# Interface mutations in a minibinder against a Dermacoccus DUF6318 family protein

Target, a DUF6318 family protein from Dermacoccus: MAPSDMSRIASGNGSTSTSKGTKSSAVSTSLSAPADRFAIPEAAKAHTHEGAKAFVKFYWQTLNALDRAPQEGVLPRFGASDCESCRLQEKAGKKLVAEGARIESKNARYSNFQVRKDSTPDSVIVTFVQEDDGSTRIEANGARKVLPPVNLAVAARADWNGAEWKLGASGADERP

Starting minibinder, 79 residues: MKREPDATIEVEHKGETYTFYLYRYNDELYAASKSPSGGPLMRYREDDTIVAPFFLHEGKFYMLEVNEKTLEAEIKDLN

Folding the sequences together gives this model.
Amino acid sequence: MAPSDMSRIASGNGSTSTSKGTKSSAVSTSLSAPADRFAIPEAAKAHTHEGAKAFVKFYWQTLNALDRAPQEGVLPRFGASDCESCRLQEKAGKKLVAEGARIESKNARYSNFQVRKDSTPDSVIVTFVQEDDGSTRIEANGARKVLPPVNLAVAARADWNGAEWKLGASGADERP
Amino acid sequence: MKREPDATIEVEHKGETYTFYLYRYNDELYAASKSPSGGPLMRYREDDTIVAPFFLHEGKFYMLEVNEKTLEAEIKDLN
Repeated sequence: MAPSDMSRIASGNGSTSTSKGTKSSAVSTSLSAPADRFAIPEAAKAHTHEGAKAFVKFYWQTLNALDRAPQEGVLPRFGASDCESCRLQEKAGKKLVAEGARIESKNARYSNFQVRKDSTPDSVIVTFVQEDDGSTRIEANGARKVLPPVNLAVAARADWNGAEWKLGASGADERP
Repeated sequence: MKREPDATIEVEHKGETYTFYLYRYNDELYAASKSPSGGPLMRYREDDTIVAPFFLHEGKFYMLEVNEKTLEAEIKDLN
């Protein structure tokens, strides 16, 4: 997975979505109004297990989009303040921005979304499978570094804060 | 791409022993909980020497911290 200047696991970290001019600019407040780039899908707004699954899928799709087109300040909108994995994912994205680098995954896909039985209504652990056929880190000067394919069982905890889902934690879905 | 790990480490945490498989890609160290690979889910570098994948065990999330130079490792509980 990602090298030293890459603190992100392949493909699971966002990308693309061309965020010209939207990096915490004066329009940060209005970014919450435009639903077209990083809007939480309607299905992910429900306070239900299905909503939690949709939210987690959205979170990983956003990670992939931010890998392809790194932009600061987007991912923190969707993470709880005490989410350590979220903080480090954002830190990795900031490094990509600072270095002018990006990551393109090949055939990134997410499947088999399930809710664990030990979930509560406000703290839902969602599991799924994350795969890709490899990825490429592209440096500002165009140099390319190839990264191995990903096939991971992932677990993510979605926490309801009274109004919306936030990602609270994530990691590999099985005891090491 | 499946391959044998470059190293294997065992880490004790709260009376249990965990095994991690280490791989070096492009001079960077990665840790995975299964061989030949799944790769670390949330691999990142917290400082110059620490690689920290995250994992779930028995309903709780943990972070593995590995020193890239010494391979000394520690598991920390998360909230």

The site centred on a target strand whose Ala172 formed backbone hydrogen bonds with binder Phe54 and Leu56. Nearby, binder Phe61 lay across target strand residues including Ala155 and Ala169, while binder Tyr44 and Glu46 met the target helix around Leu88. Further contacts reached target loops at Pro148 and Pro176.

All structures and binding effects described here were computed, and none of the designs was made or assayed. Each mutant was compared with the parent, meaning the best design up to that point. Residues below belong to the binder unless assigned to the target.

## The central strand and flanking loops

The first mutant carried leucine in place of Glu28, tyrosine in place of Phe55 and tyrosine in place of Leu78. Glu28 had no stable partner, Phe55 rested on target Pro176, and Leu78 grazed target Glu84. It ranked level with the parent and was set aside. Tyr55 hydrogen-bonded to target Asp118 and both other new residues found contacts, but residues 16 to 18 lost target Arg175, possibly offsetting the gains.

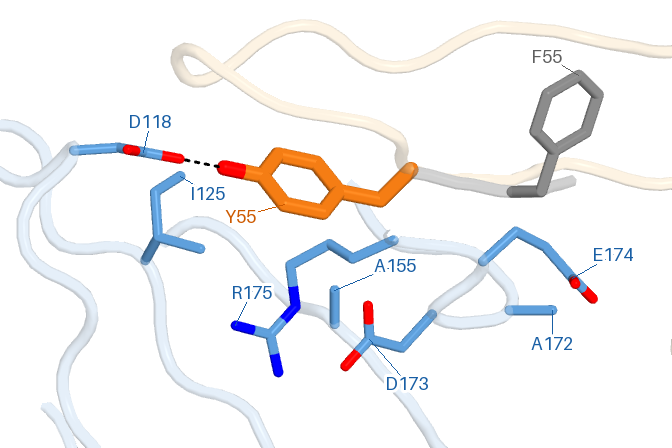
Tyrosine (new, orange) in place of Phe55 (old, gray), with target residues in blue, including Asp118, Ile125 and Arg175. Throughout, dashed lines are the polar contacts of just the one model drawn; the description keeps to bonds found in a majority of the models.

The next mutant combined arginine in place of Asn26, alanine in place of Lys34 and histidine in place of Phe61. Asn26 had brushed target Lys145, Lys34 had formed a salt bridge with target Glu174, and Phe61 had covered the patch around target Ala155. It scored far below the parent. No reliable binding arrangement emerged; the lost charge pair or the more polar ring at position 61 may have contributed.

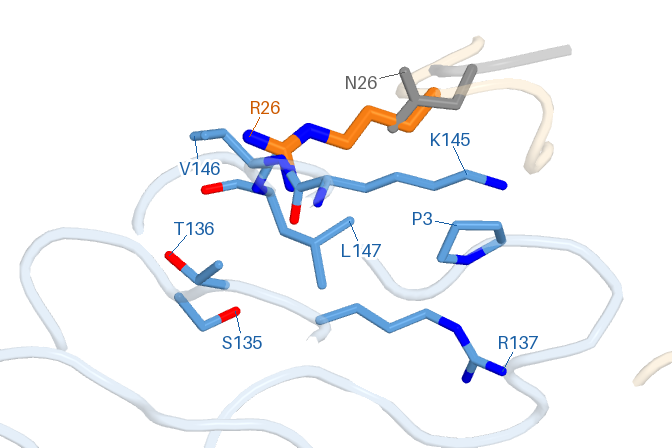
Arginine in place of Asn26, overlaid on the parent's pose near target Lys145, Val146 and Leu147.

Alanine in place of Thr17 altered a residue with a backbone hydrogen bond to target Arg175. The ranking hardly moved, and the parent stayed. Ala17 made no lasting contact, suggesting that the bond was dispensable.

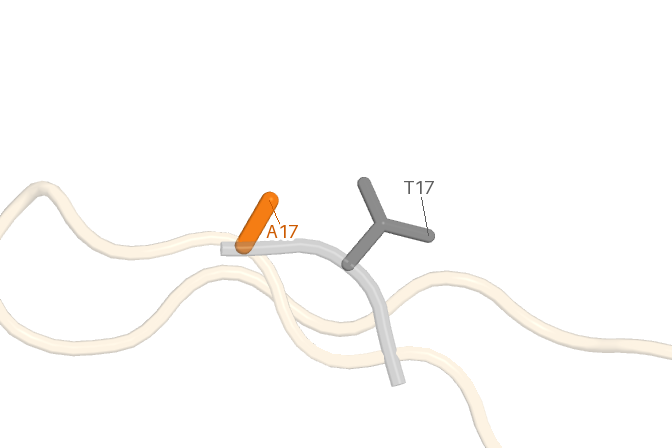
Alanine in place of Thr17, with no target residue near enough to show.

Threonine in place of Ser33, which lay against target Pro176, came with serine in place of Arg45, which had no stable partner. This mutant ranked better and became the parent. Thr33 kept the proline contact, Ser45 grazed target Lys91, and the binder shifted, settling Leu78 against target Glu84. Threonine's extra methyl group may have improved packing, but neither mutation was tried alone.

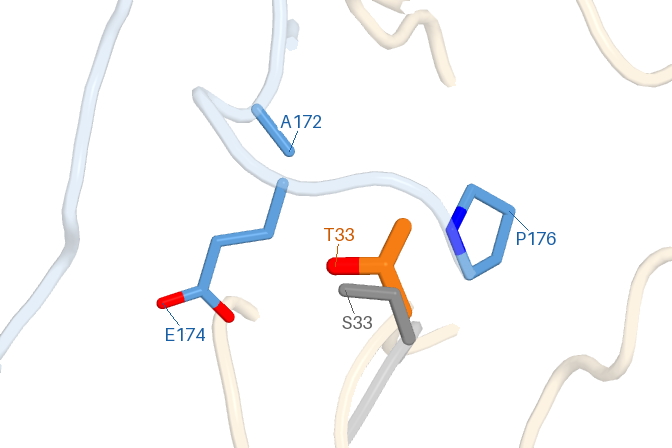
Threonine in place of Ser33, beside target Ala172, Glu174 and Pro176.

Tyrosine in place of Pro40 changed a loop residue resting on target Leu152. The mutant scored about the same and was not kept. Tyr40 also reached target Asn151, an addition that apparently counted for little.

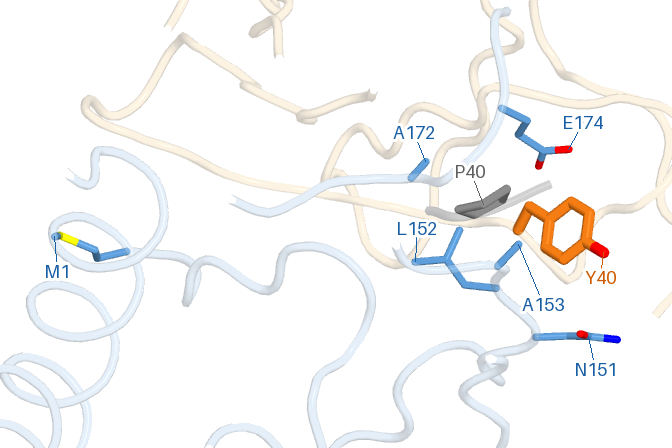
Tyrosine in place of Pro40, near target Asn151 and Leu152.

## The helix face and neighbouring sheet

Glutamine in place of Met1, tyrosine in place of Phe54 and leucine in place of Phe55 came together. Met1 had touched target Pro148, Phe54 had lain against target Glu84, Ser85 and Leu88, and Phe55 had only skimmed the central strand. The mutant ranked worse. Leu55 gained packing and backbone bonds, but Gln1 lost its contact and Tyr54 left the helix, perhaps because its hydroxyl fitted poorly there.

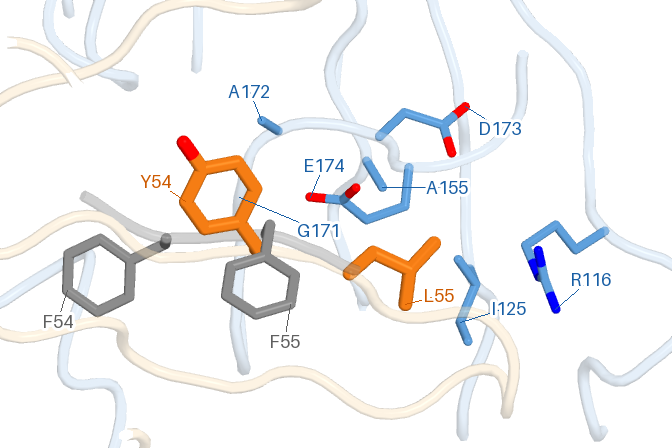
Leucine in place of Phe55 and tyrosine in place of Phe54, with target Arg116, Ala155 and Ala172.

Tryptophan in place of Tyr44, which contacted target Leu88 and Gln89, was paired with glutamate in place of Phe61, which covered the sheet. The pair scored far below the parent. Trp44 retained only target Leu88, while Glu61 hydrogen-bonded around target Ser85 and left most of the sheet patch. A carboxylate was probably a poor substitute for a broad nonpolar ring, although Trp44 may have shared the cost.

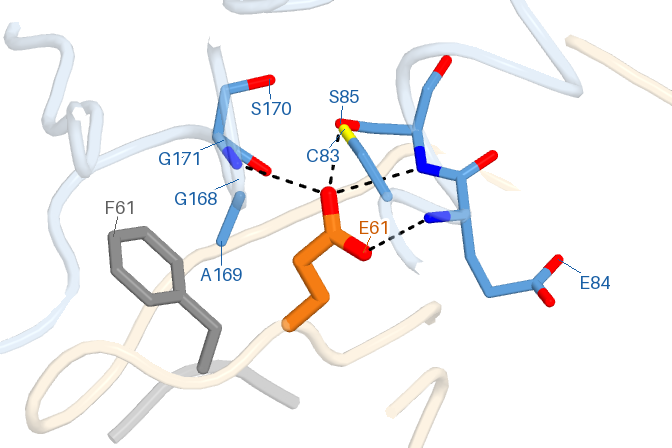
Glutamate in place of Phe61, with target Glu84, Ser85, Ala169 and Ser170.

## The rim and the strand pairing

Phenylalanine in place of Tyr25 removed the hydroxyl from a ring lying on target Pro148. The ranking was essentially unchanged, and Tyr25 stayed. Phe25 made the same contact, so the ring alone seemed sufficient.

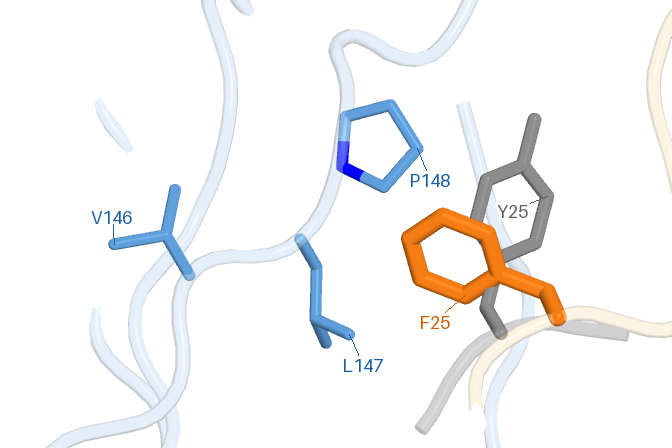
Phenylalanine in place of Tyr25, beside target Val146, Leu147 and Pro148.

Isoleucine in place of Met42 changed a loop residue that had grazed target Ser4. This mutant ranked worse. The binder shifted, and Ile42 met target Asp5, Ser7 and Arg8, a polar stretch that probably offered little to a branched hydrophobic side chain.

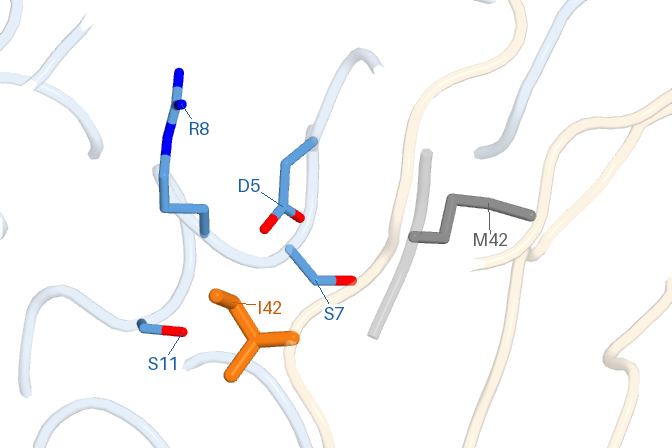
Isoleucine in place of Met42 near target Asp5, Ser7 and Arg8, with the parent overlaid on the new pose.

Another mutant had leucine in place of Met1, aspartate in place of Asn26 and leucine in place of Phe55. Met1 had rested on target Pro148, while the other two made glancing contacts. It scored below the parent. Leu1 found no partner, Asp26 and Leu55 remained marginal, and His57 lost target Arg175. Both mutants containing Leu55 also lacked Met1, so those effects could not be separated.

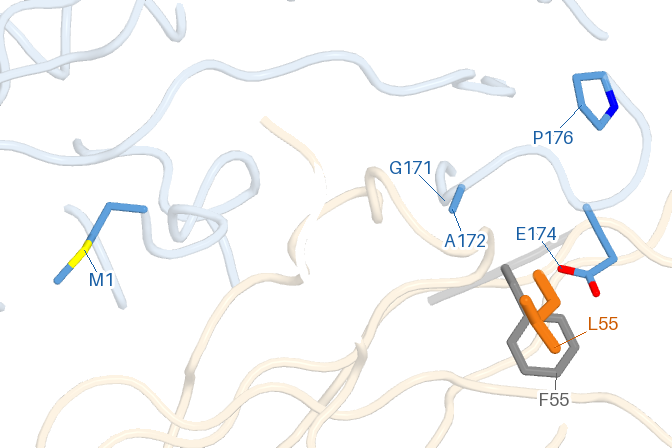
Leucine in place of Phe55, near target Ala172, Glu174 and Pro176.

Glutamate in place of Asn79 altered the terminal residue, which hydrogen-bonded to target Asp82 and Arg157. The mutant ranked alongside the parent and was dropped. Glu79 held neither bond, suggesting that these contacts contributed little.

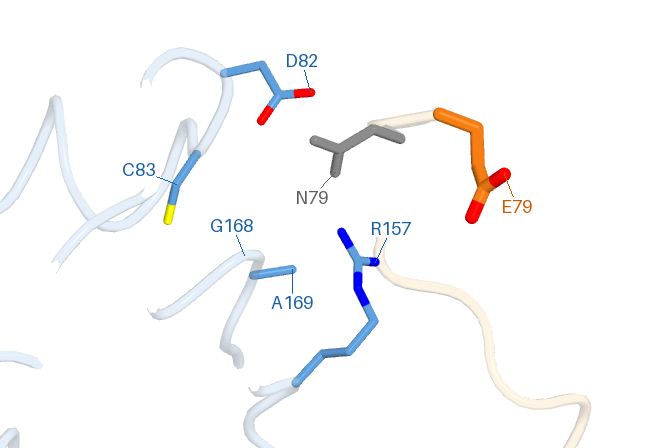
Glutamate in place of Asn79, near target Asp82 and Arg157.

Isoleucine in place of Leu56 changed a strand residue that touched target Arg116 and Ala155 and paired with the backbone of target Ala172. It scored above the parent and was carried forward. In the shifted complex Ile56 had no persistent contact, but Tyr30 reached target Pro148 and Thr33 hydrogen-bonded to target Asp173 and Glu174. Beta-branched residues favor strands, so the benefit may have been indirect.

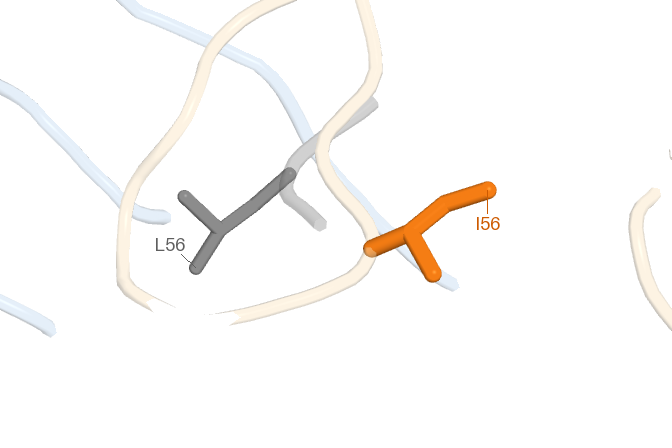
Isoleucine in place of Leu56, with the parent overlaid on the new pose and no target residue near enough to show.

## Binder strands facing the helix and sheet

Aspartate in place of Glu28, histidine in place of Tyr44 and glutamate in place of Leu78 were combined. Glu28 had touched target Met6, Tyr44 target Leu88, Gln89 and Ala92, and Leu78 target Glu84. The mutant ranked far worse. Asp28 lost contact, His44 no longer reached target Ala92, and Glu78 hydrogen-bonded to target Ser85. Reduced hydrophobic cover on the helix, or added negative charge near target Glu84, could have been responsible.

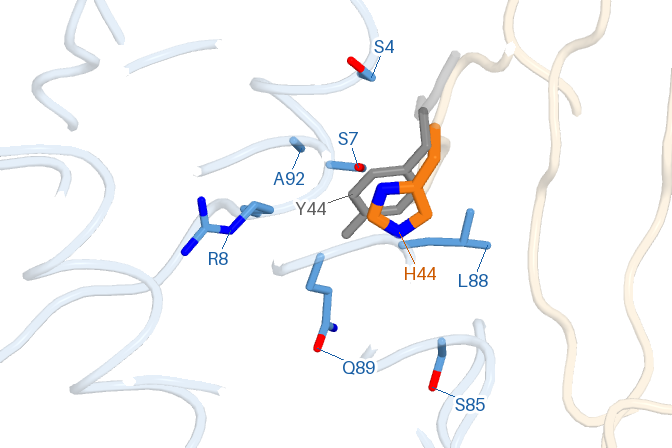
Histidine in place of Tyr44, with target Leu88, Gln89 and Ala92.

The following mutant carried threonine in place of Ile50, valine in place of Pro53 and alanine in place of Glu68. Only Pro53 had a stable contact, a backbone hydrogen bond with target Ala172. The mutant ranked better and became the parent. None of the new residues engaged the target steadily, but Phe54 regained target Glu84 and Ser85, while Glu46 traded its salt bridge with target Lys91 for a backbone bond. These contacts did not clearly explain the gain.

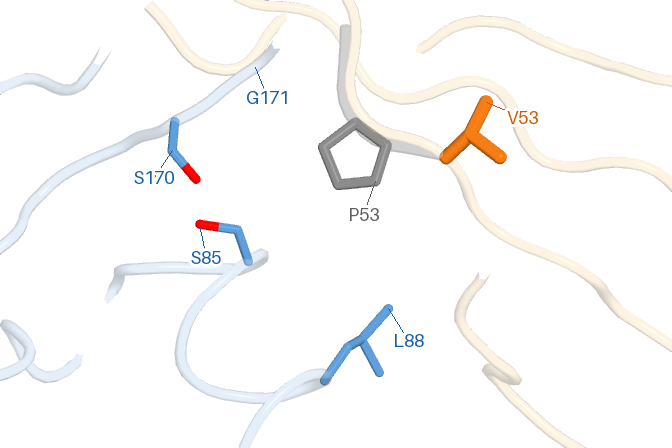
Valine in place of Pro53, near target Ser85, Leu88, Ser170 and Gly171.

Asparagine in place of both Phe54 and Phe61 removed rings lying on the target helix and sheet, respectively. The result scored far below the parent. Asn54 kept its backbone bond but packed only against target Ser85, and Asn61 only against target Ala169. The small polar amides probably could not replace the aromatic surface.

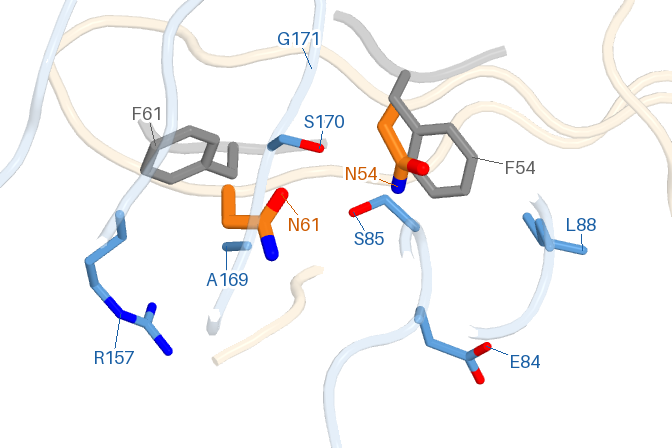
Asparagine in place of Phe54 and Phe61, with target Ser85, Leu88, Arg157 and Ala169.

Arginine in place of Phe61 was a single mutation of the ring that spanned target Ile125, Ala155, Ala156, Arg157, Ala169 and Ser170. It ranked far worse. The binder could not be placed with confidence, plausibly because a positive charge suited neither the largely nonpolar patch nor target Arg157.

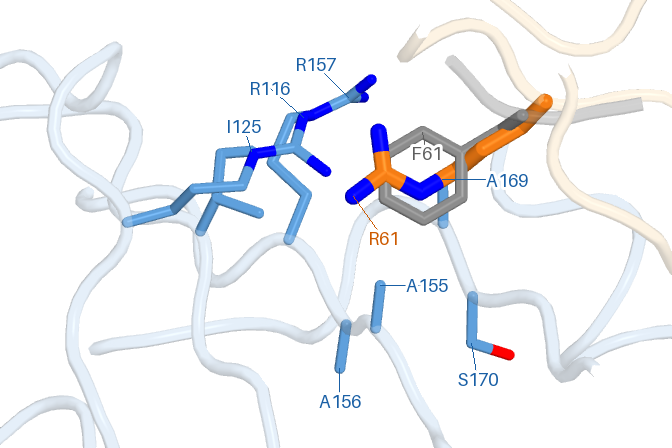
Arginine in place of Phe61, with target Ile125, Ala155, Arg157 and Ala169.

Aspartate in place of Ala32 and leucine in place of Gly38, both marginal contacts, accompanied serine in place of Tyr44, which lay on target Leu88 and hydrogen-bonded to target Gln89. This mutant scored far below the parent. Ser44 merely brushed target Ala92, Asp32 and Leu38 gained nothing, and Thr33, Lys34 and Ser37 lost hydrogen bonds to target Glu174. Lost helix packing and a disturbed binder loop were both plausible causes.

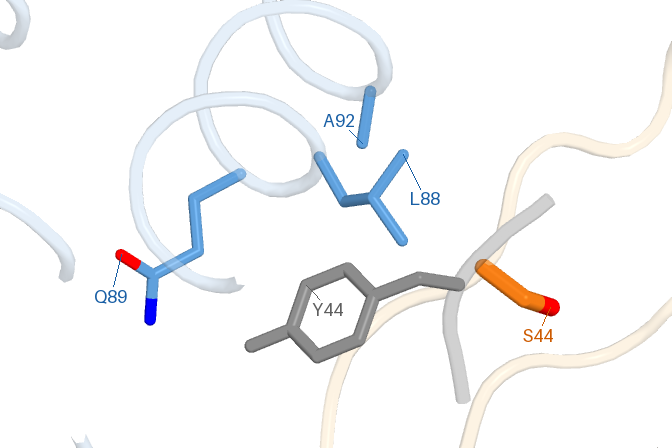
Serine in place of Tyr44, facing target Leu88, Gln89 and Ala92.

Alanine in place of Phe61 reduced the side chain covering the sheet patch to a methyl group. The mutant ranked far worse. Ala61 scarcely reached target Arg157 and Ala169, and the binder shifted, bringing Ile56 onto part of the patch. Since no charge was introduced, loss of the ring itself was the likely cause.

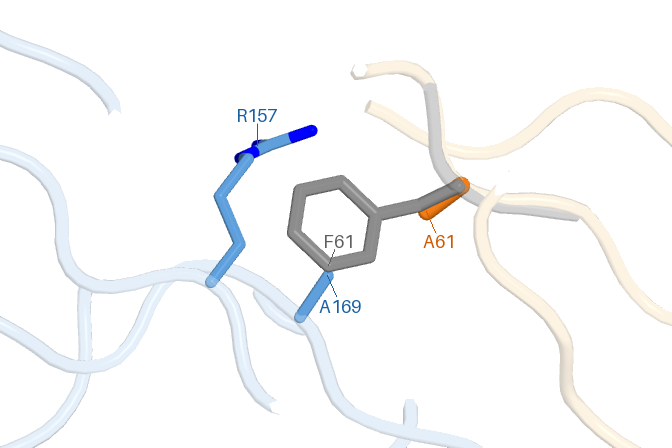
Alanine in place of Phe61 near target Arg157 and Ala169, with the parent overlaid on the new pose.

## The whole interface

The best design carried threonine in place of Ser33, serine in place of Arg45, threonine in place of Ile50, valine in place of Pro53, isoleucine in place of Leu56 and alanine in place of Glu68. It ranked far better than the starting design, and its interface was predicted with confidence.

Final sequence: MKREPDATIEVEHKGETYTFYLYRYNDELYAATKSPSGGPLMRYSEDDTTVAVFFIHEGKFYMLEVNAKTLEAEIKDLN

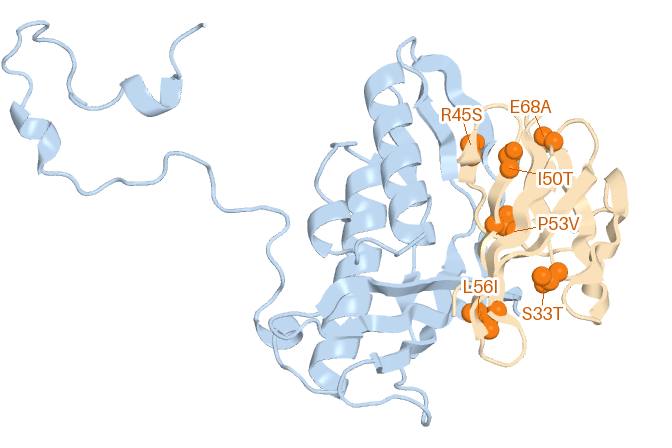
The final complex, with the target pale blue, the binder pale orange and the mutated side chains as orange spheres.

The predictions most clearly favored phenylalanine at binder position 61, covering the target sheet around Ala155 and Ala169. They also favored retaining Phe54 and Tyr44 against the target helix at Leu88, although those positions were changed only alongside others. Isoleucine was preferred to leucine at position 56; in the final model it touched target Ala155 and joined Phe54 in backbone pairing with target Ala172. Polar contacts bordered this core, with Thr33, Lys34 and Ser37 hydrogen-bonding to target Glu174 and Glu46 forming a salt bridge with target Arg87.

The predictions disfavored small or charged residues at position 61, isoleucine at 42, and combinations that replaced Tyr44 or Phe54, whereas the mutations tried at 17, 25, 40 and 79 made little difference. Overall, predicted binding favored an intact aromatic core with modest adjustments to the supporting strands and loops, and extra contacts at the rim were no guarantee of a gain.